# Fitting a nanobody to the edge of a lipoyl-binding domain

An exposed strand edge poses a mixed chemical problem. Its backbone offers hydrogen bonds with strict geometry, while the side chains around it can be greasy, polar or charged. The site considered here, on a lipoyl-binding domain-containing protein from an Actinomycetes bacterium, combined such an edge with hydrophobic patches and several acidic residues.

Target sequence: MASLIEHGEDLLVPERMIVAPGVGVFRTIGLNENSKLEAGQTVGMLDGPGTSVPIVSPFSGNLTSIIVEDGERLREGQPVAWLRVN

Starting nanobody (VHH) sequence: QVQLQESGGGLVQAGGSLRLSCAASGSTYRIAKMGWYRQAPGKEREFVAGIYRSGRTNYADSVKGRFTISRDNDTVYLQMNSLKPEDTAVYYCAAALWVNATKEENFSYWGQGTQVTVSS

Backbone model:
């Protein structure tokens, strides 16, 4: 099945963006460049007033980057991480 | 992958200014932060300044108040003012894919370096 072509090339782009599901303060759970994820796995938390919501990966794969800081206030849909899918 | 290309190095008199540029290309969407390191002859490479995707910056104590790091899209700049002979070094642009990168070995991509020479 063809994946999204997001960067102007004909090649399948195996990387997927993981985004914040809403507004909140990002909390790291210590993932790093060696982390492998299953679909549904938590990659970090969003803290709000009286709430803590998991940011989950909708895909299985290997994390290739985390681009937001612990304590950073995020907007809904803001990119958090990139994943190379299997 | 990510490629980094520095420019703007050169010879300048003490008290002068230089502006370094670092253009990132390739998979730049993966970059969490970029920064500058420098290495003088016979010394270890040392951190100079960094900038996160959020725009947050940090500086080595030796350059605070004199150097300013900034970013425009995938190009990072280092404005170096009030230059001193001890600022003489090869300056390297570096990029990290992980926000928790705090040491030089945590930066995955490096430029070739640009020479800055500050004459007295």
């Amino acid at each position: 099945m063809a994946s999204l072509i997001e960067h102007g090339e004909d090649l399948l782009v195996p990387e997927r963006m993981i985004v914040a599901p809403g507004v909140g303060v990002f909390r790291t759970i210590g993932l790093n460049e060696n982390s492998k994820l299953e679909a549904g796995q938590t990659v970090g938390m969003l803290d709000g007033p009286g709430t803590s919501v998991p940011i989950v990966s909708p895909f299985s794969g290997n994390l290739t980057s985390i681009i937001v800081e612990d304590g950073e206030r995020l907007r809904e849909g803001q990119p958090v991480a990139w994943l190379r899918v299997n | 992958q990510v490629q980094l290309q520095e420019s703007g190095g050169g010879l300048v008199q003490a008290g002068g200014s230089l502006r370094l540029s670092c253009a990132a290309s390739g998979s730049t969407y993966r970059i969490a932060k970029m920064g500058w390191y420098r290495q003088a002859p016979g010394k270890e490479r040392e951190f100079v300044a960094g900038i996160y995707r959020s725009g947050r910056t940090n500086y080595a104590d030796s350059v605070k108040g004199r150097f300013t790091i900034s970013r425009d899209n995938d190009t990072v700049y280092l404005q170096m003012n009030s230059l001193k002979p001890e600022d003489t070094a090869v300056y390297y642009c570096a990029a990290a894919l992980w926000v928790n990168a705090t040491k030089e070995e945590n930066f995955s991509y490096w430029g070739q370096g640009t020479q800055v020479t500050v004459s007295s």

All structures and outcomes were computed rather than measured, so real binding may differ. Residues were numbered sequentially along each chain, without an antibody numbering scheme. Each mutant was made from, and compared with, the best design so far, called the parent.

## The contacts around target I66, I67 and W82

In the starting design, the binder's CDR3 loop paired with the backbone of target I66 through L97 and V99, with W98 packed against the target between them. CDR1 reached target E15, I67 and W82, while CDR2 met target I67 and E69.

For V99I, the predicted binding outlook was negative. The binder's valine had packed against target I66, I67, V68 and E69. Isoleucine kept the backbone hydrogen bond to I66 but packed only against V68 and E69, and binder L97 lost contact with target S65. One extra carbon apparently disturbed how the loop lay along the strand.

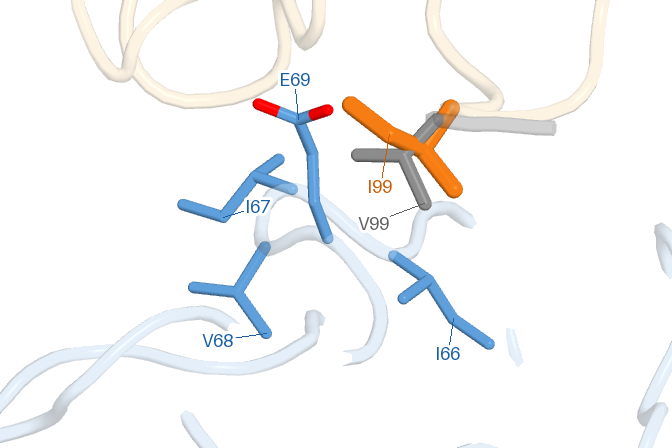
V99I beside target I66, I67, V68 and E69, with the old side chain gray, the new one orange and target residues blue. Throughout, dashed lines are the polar contacts of just the one model drawn; the text goes by what most predictions agree on, which may be fewer bonds.

The expected effect of R30F on binding, judged against the parent, was a large reduction. This CDR1 arginine had formed a salt bridge with target E15 and rested against target W82. With phenylalanine, the binder could not be placed reliably. A rigid, nonpolar ring was probably a poor substitute for a flexible chain with a polar tip.

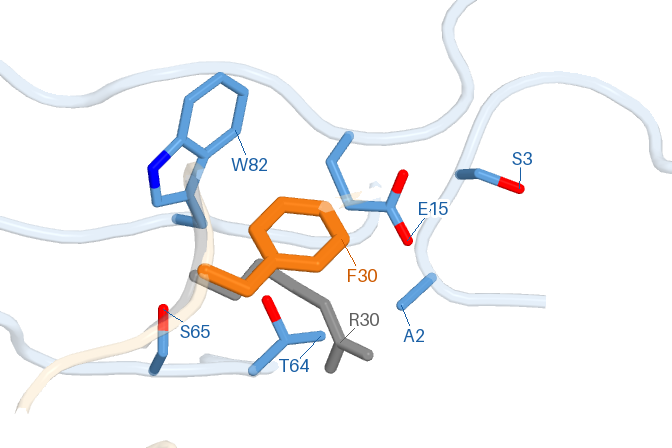
R30F with nearby target residues, including E15, T64, S65 and W82.

Modeling suggested that R53Y cost the binder much of its affinity. In CDR2, R53 had lain against target I67, a reminder that arginine offers a packing surface as well as a charge. The mutant had no well-defined bound position, leaving it unclear whether shape or charge mattered more.

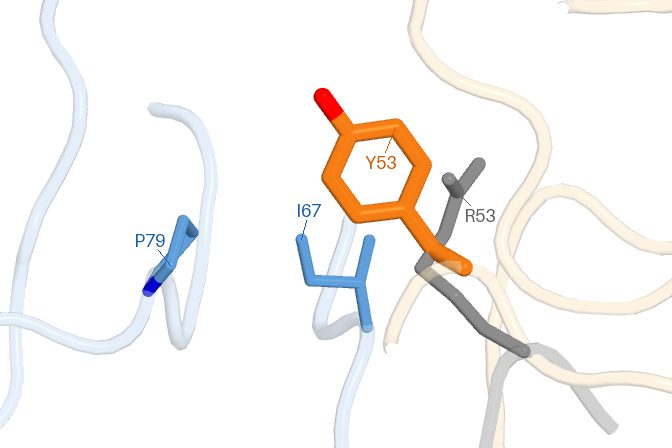
R53Y shown with target I67 and P79.

The computed binding outlook for A32I was strongly negative. The methyl group of this CDR1 alanine had also touched target I67. No dependable complex emerged with isoleucine, plausibly because a larger, branched side chain needed more room than the strand left it.

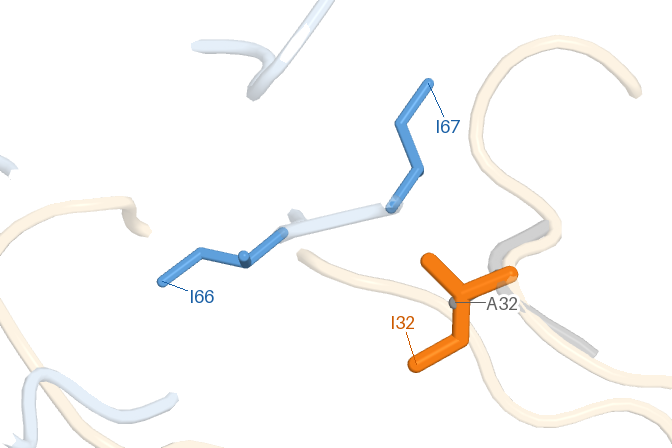
A32I laid onto the parent's pose, beside target I66 and I67.

## The rim and the strand edge

Relative to the parent, N106T brought a large reduction in predicted binding. This CDR3 asparagine had made no consistent contact with the target, yet the mutant's placement became uncertain. The contacts did not explain this, although threonine's branching next to the backbone might have altered the loop's shape.

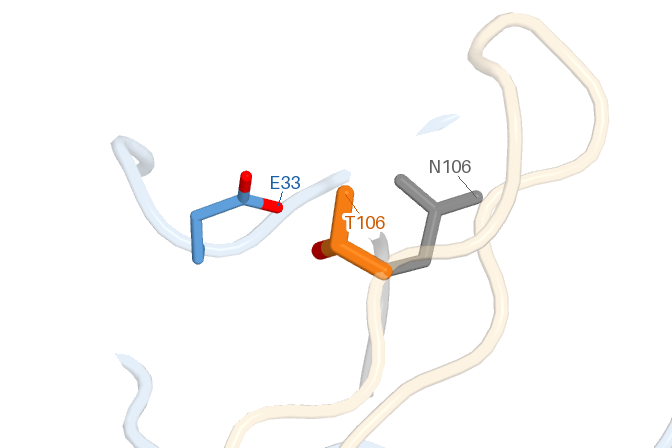
N106T superimposed on the parent's pose, with target E33.

Upon Y29W, the modeled binder retained about the same affinity. In CDR1, tyrosine had hydrogen-bonded to target E15 and held target W82 through packing and a backbone hydrogen bond. Tryptophan preserved both W82 contacts but lost the E15 bond, and binder R30 now lay near the like-charged target R84. The tyrosine hydroxyl seemed dispensable, but the mutation was not kept.

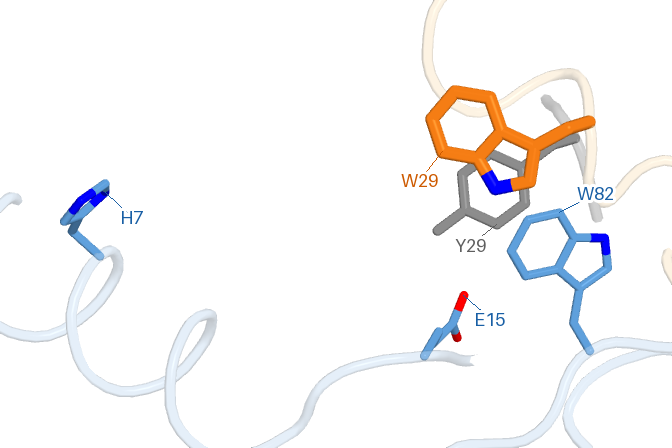
Y29W among target H7, E15 and W82.

V99M had an unfavorable predicted binding outlook. Where the binder's valine had fitted along target I66 through E69, methionine gave no trustworthy arrangement. Since both a larger branched chain and a longer flexible one had fallen short, the position appeared to suit valine's compact shape.

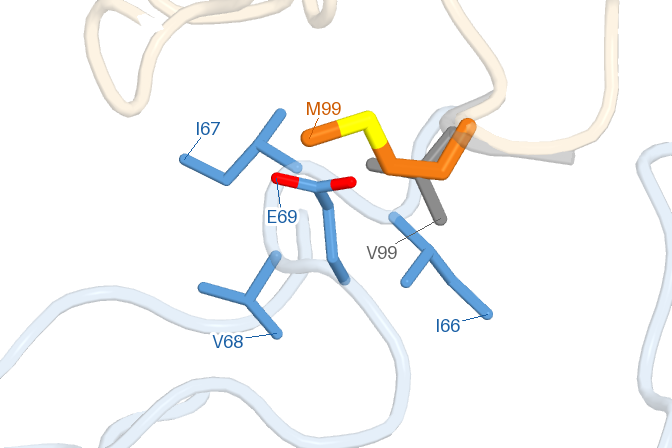
V99M alongside target I66, I67, V68 and E69.

The computed effect of R53T was a steep drop in binding from the parent. The binder's contact with target I67 gave way to an uncertain placement. Threonine may have been too short to supply that packing and, like tyrosine, it removed a positive charge near an acidic surface.

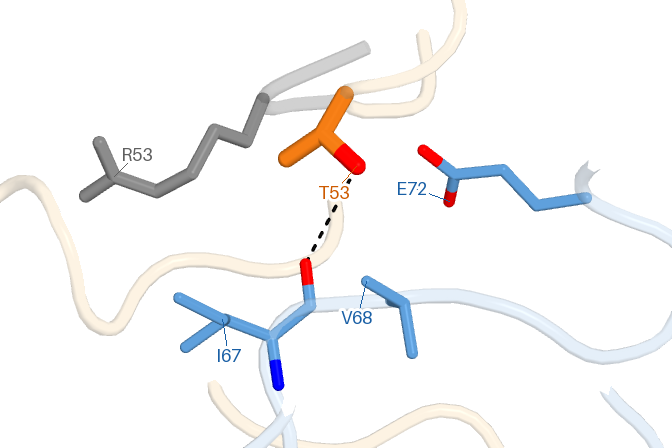
R53T with target I67, V68 and E72.

Modeling indicated that the binder roughly held its affinity upon L97Q. Leucine had packed against target S65, whereas glutamine hydrogen-bonded to the backbone of target T64, and both kept the backbone pairing with target I66. Elsewhere, binder R30 left target W82 and approached the positive target R84. The new polar contact may have offset the lost packing, and the parent stayed unchanged.

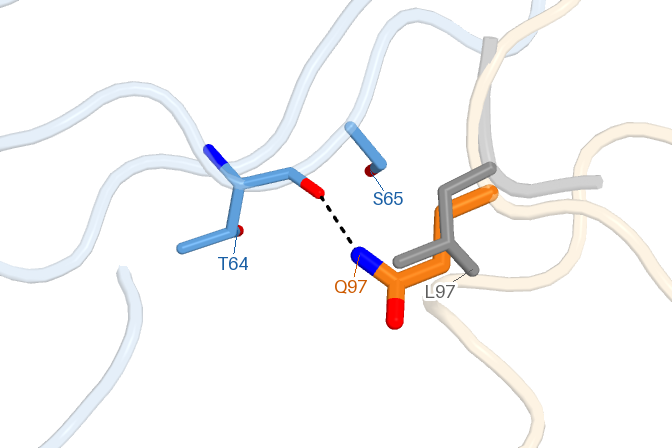
L97Q next to target T64 and S65.

For R53E, the predicted outlook was much weaker binding. Glutamate reversed the charge of the side chain that had rested on target I67, and no convincing complex resulted. Repulsion from target acids may have contributed, but two neutral replacements had also fared badly, so the loss of arginine itself was the simpler explanation.

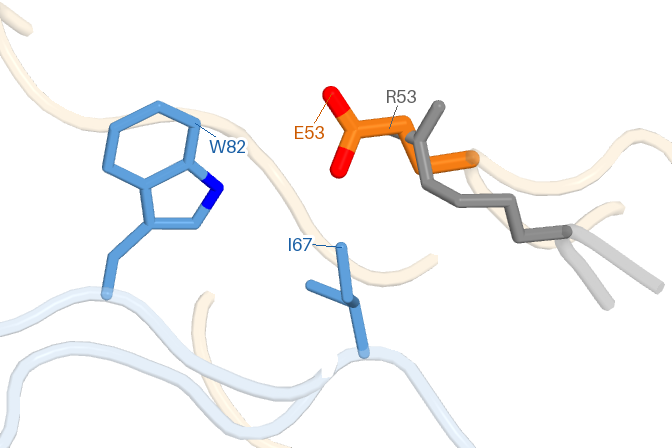
R53E shown with target I67 and W82.

Judged against the parent, L97E was expected to reduce binding sharply. Leucine's contacts with target S65 and I66 had no reliable counterpart, because the mutant's position was unresolved. Glutamine, almost identical in shape, had been tolerated. That implicated glutamate's negative charge, or its inability to donate a side-chain hydrogen bond to the target backbone.

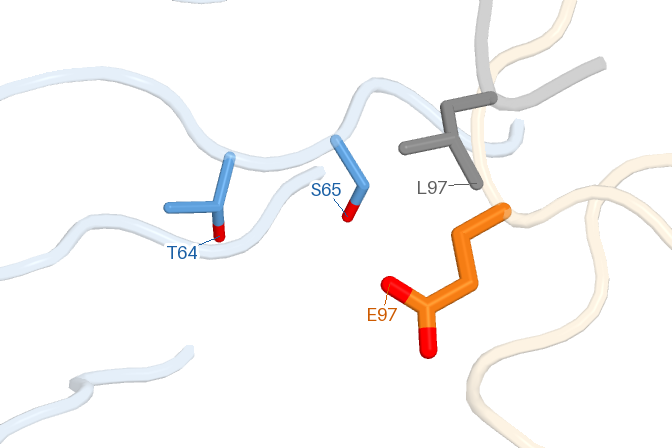
L97E next to target T64 and S65.

## CDR3 and the surface near target E33

Modeling suggested that, upon W98F, the binder gained affinity. Phenylalanine packed against the same target residues as tryptophan had: N32, E33, L63, T64, S65 and I66. The smaller ring may have settled more comfortably among them. The gain came even though binder R30 lost its salt bridge to target E15, and this mutant became the parent.

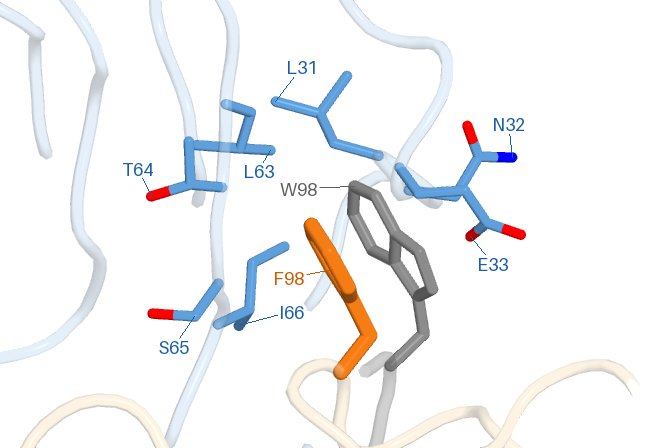
W98F among target L31 to E33 and L63 to I66.

The predicted binding outlook for T102K was positive. Neither threonine nor lysine at this CDR3 position touched the target consistently, so direct contacts offered no explanation. An added positive charge could have helped at a distance, given the acidic target. T102K was carried forward with W98F.

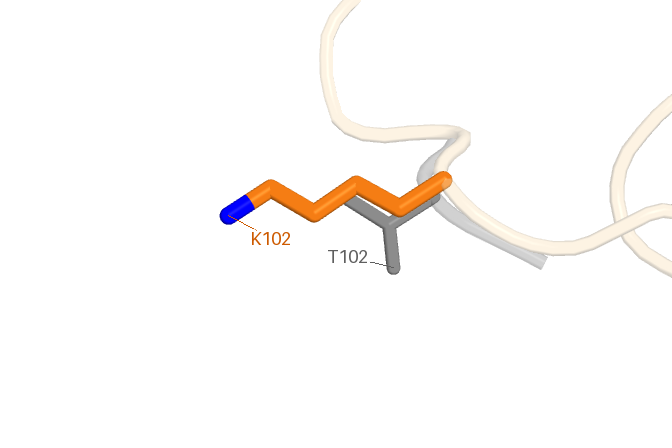
T102K, with no target residue close enough to be drawn.

The expected effect of N106Q on binding, compared with this new parent, was neutral. The binder's asparagine had lacked a steady partner, and the longer glutamine only grazed target E33. Set beside N106T, this suggested that the loop accepted an amide more readily than a β-branched residue. Asparagine was retained.

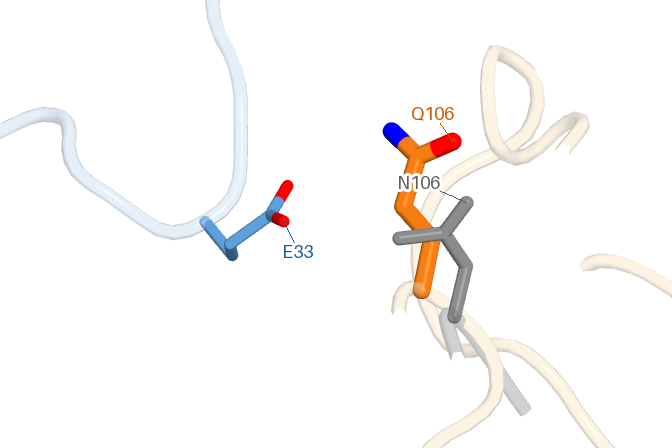
N106Q shown with target E33.

## The CDR1 and CDR3 sides of the interface

With R30S, the modeled binder lost affinity. In the current parent, R30 again formed its salt bridge with target E15, whereas serine merely brushed target S65, I67 and W82. Because that bridge had come and gone among favorable designs, arginine's value probably lay in its reach and packing as well as its charge.

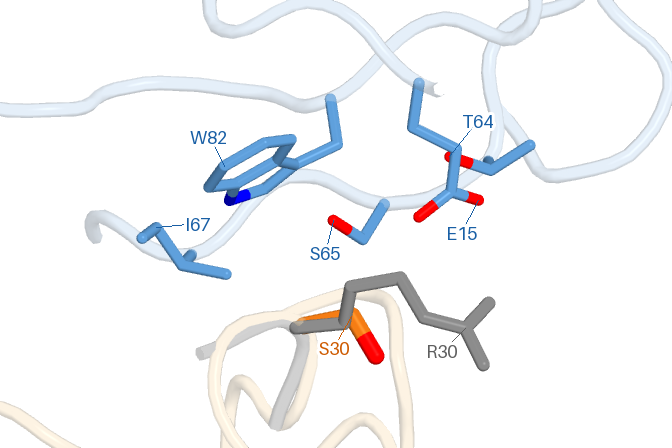
R30S with target E15, T64, S65, I67 and W82.

K103R had a neutral computed binding outlook. Neither side chain at this CDR3 position made lasting contact with the target, and the exchange preserved the positive charge, which probably left the interface much as it was. Lysine stayed.

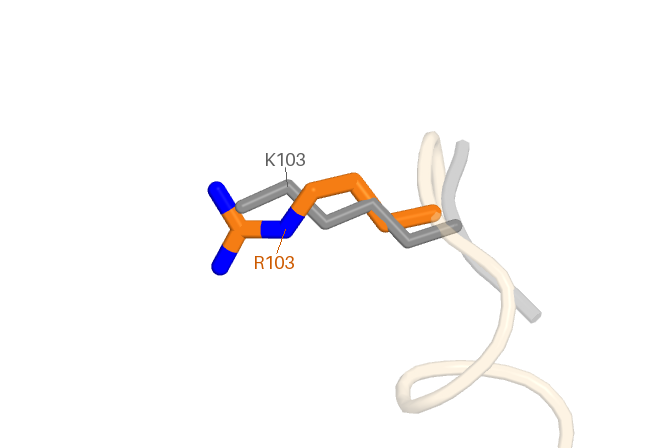
K103R, with no target residue near enough to appear.

The predicted effect of A32G on binding was an improvement over the parent. Alanine had packed against target I67, while glycine hardly reached it. Binder R30 gained packing against target S65, although binder S54 lost a hydrogen bond to target E69 and binder V99 stopped packing against target I66. Together with A32I, this suggested that less bulk, or more backbone freedom, helped CDR1 settle. A32G was carried forward.

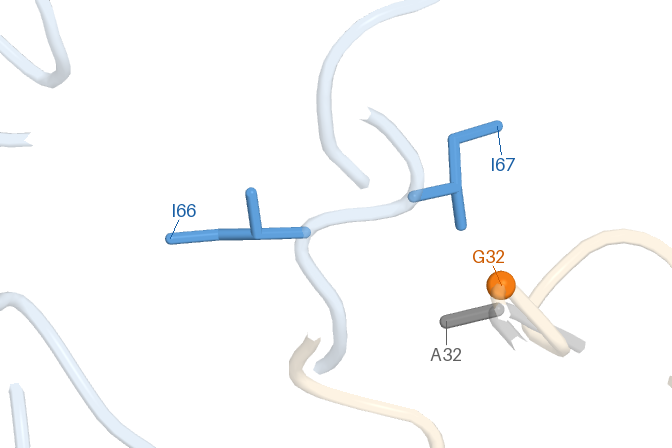
A32G beside target I66 and I67.

Modeling pointed to a gain in affinity upon A101S. Neither alanine nor serine at this CDR3 position had a persistent target contact, so the cause was unclear. A hydroxyl might have suited the loop's shape or its exposure to water. The mutation joined the parent.

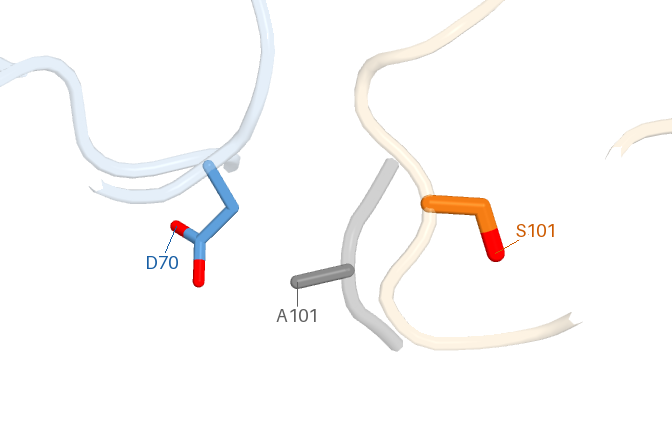
A101S shown with target D70.

For F98Y, the predicted binding outlook was strongly negative. The binder's phenylalanine had nestled between target N32 and E33 and the stretch from L63 to I66, but the mutant found no dependable placement. Bulk alone seemed an unlikely cause, since tryptophan had fitted. More plausibly, a hydroxyl at the ring's tip clashed or was buried without a partner. Phenylalanine remained.

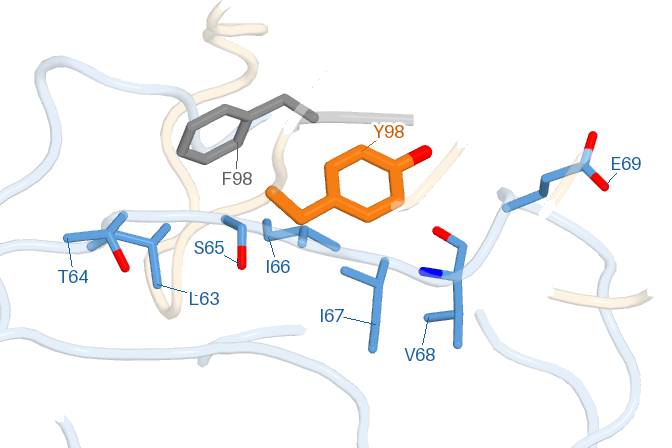
F98Y laid onto the parent's pose, with target L63 through E69.

## The whole interface

The best design was A32G/W98F/A101S/T102K. It was predicted to bind far better than the starting nanobody, and its interface was modeled with confidence.

Final sequence: QVQLQESGGGLVQAGGSLRLSCAASGSTYRIGKMGWYRQAPGKEREFVAGIYRSGRTNYADSVKGRFTISRDNDTVYLQMNSLKPEDTAVYYCAAALFVNSKKEENFSYWGQGTQVTVSS

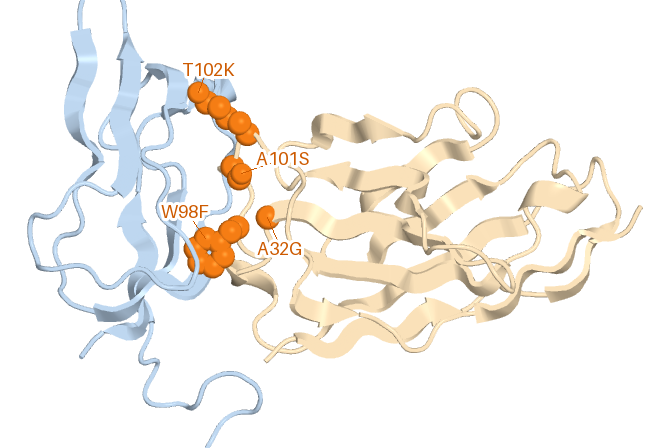
The final complex, with the target pale blue, the binder pale orange and the side chains changed by A32G/W98F/A101S/T102K as orange spheres.

In this complex, binder R30 packed against target S65 and W82 and made a backbone hydrogen bond to S65, without the E15 salt bridge. Binder K102 now rested against target D70. Binder N100, never mutated, hydrogen-bonded to target T28 and the backbone of target L31, and packed against target I66. These new CDR3 contacts could not be assigned to any single mutation.

Overall, the predictions favored a CDR3 that paired with the backbone of target I66 through binder positions 97 and 99, with phenylalanine between them. Position 99 suited valine, while 97 accepted leucine or neutral glutamine. Further along the loop, they favored serine at 101 and lysine at 102, with either amide at 106. Outside CDR3, they favored arginine at binder positions 30 and 53, glycine at 32, and tyrosine or tryptophan at 29 against target W82. Binder Y52 and R56 held target E69 through packing and a salt bridge, though neither was varied.

The changes to avoid, by the same predictions, were extra bulk at binder positions 32 and 99, an acid at 97, a ring hydroxyl at 98, threonine at 106, and the loss of arginine at 30 or 53.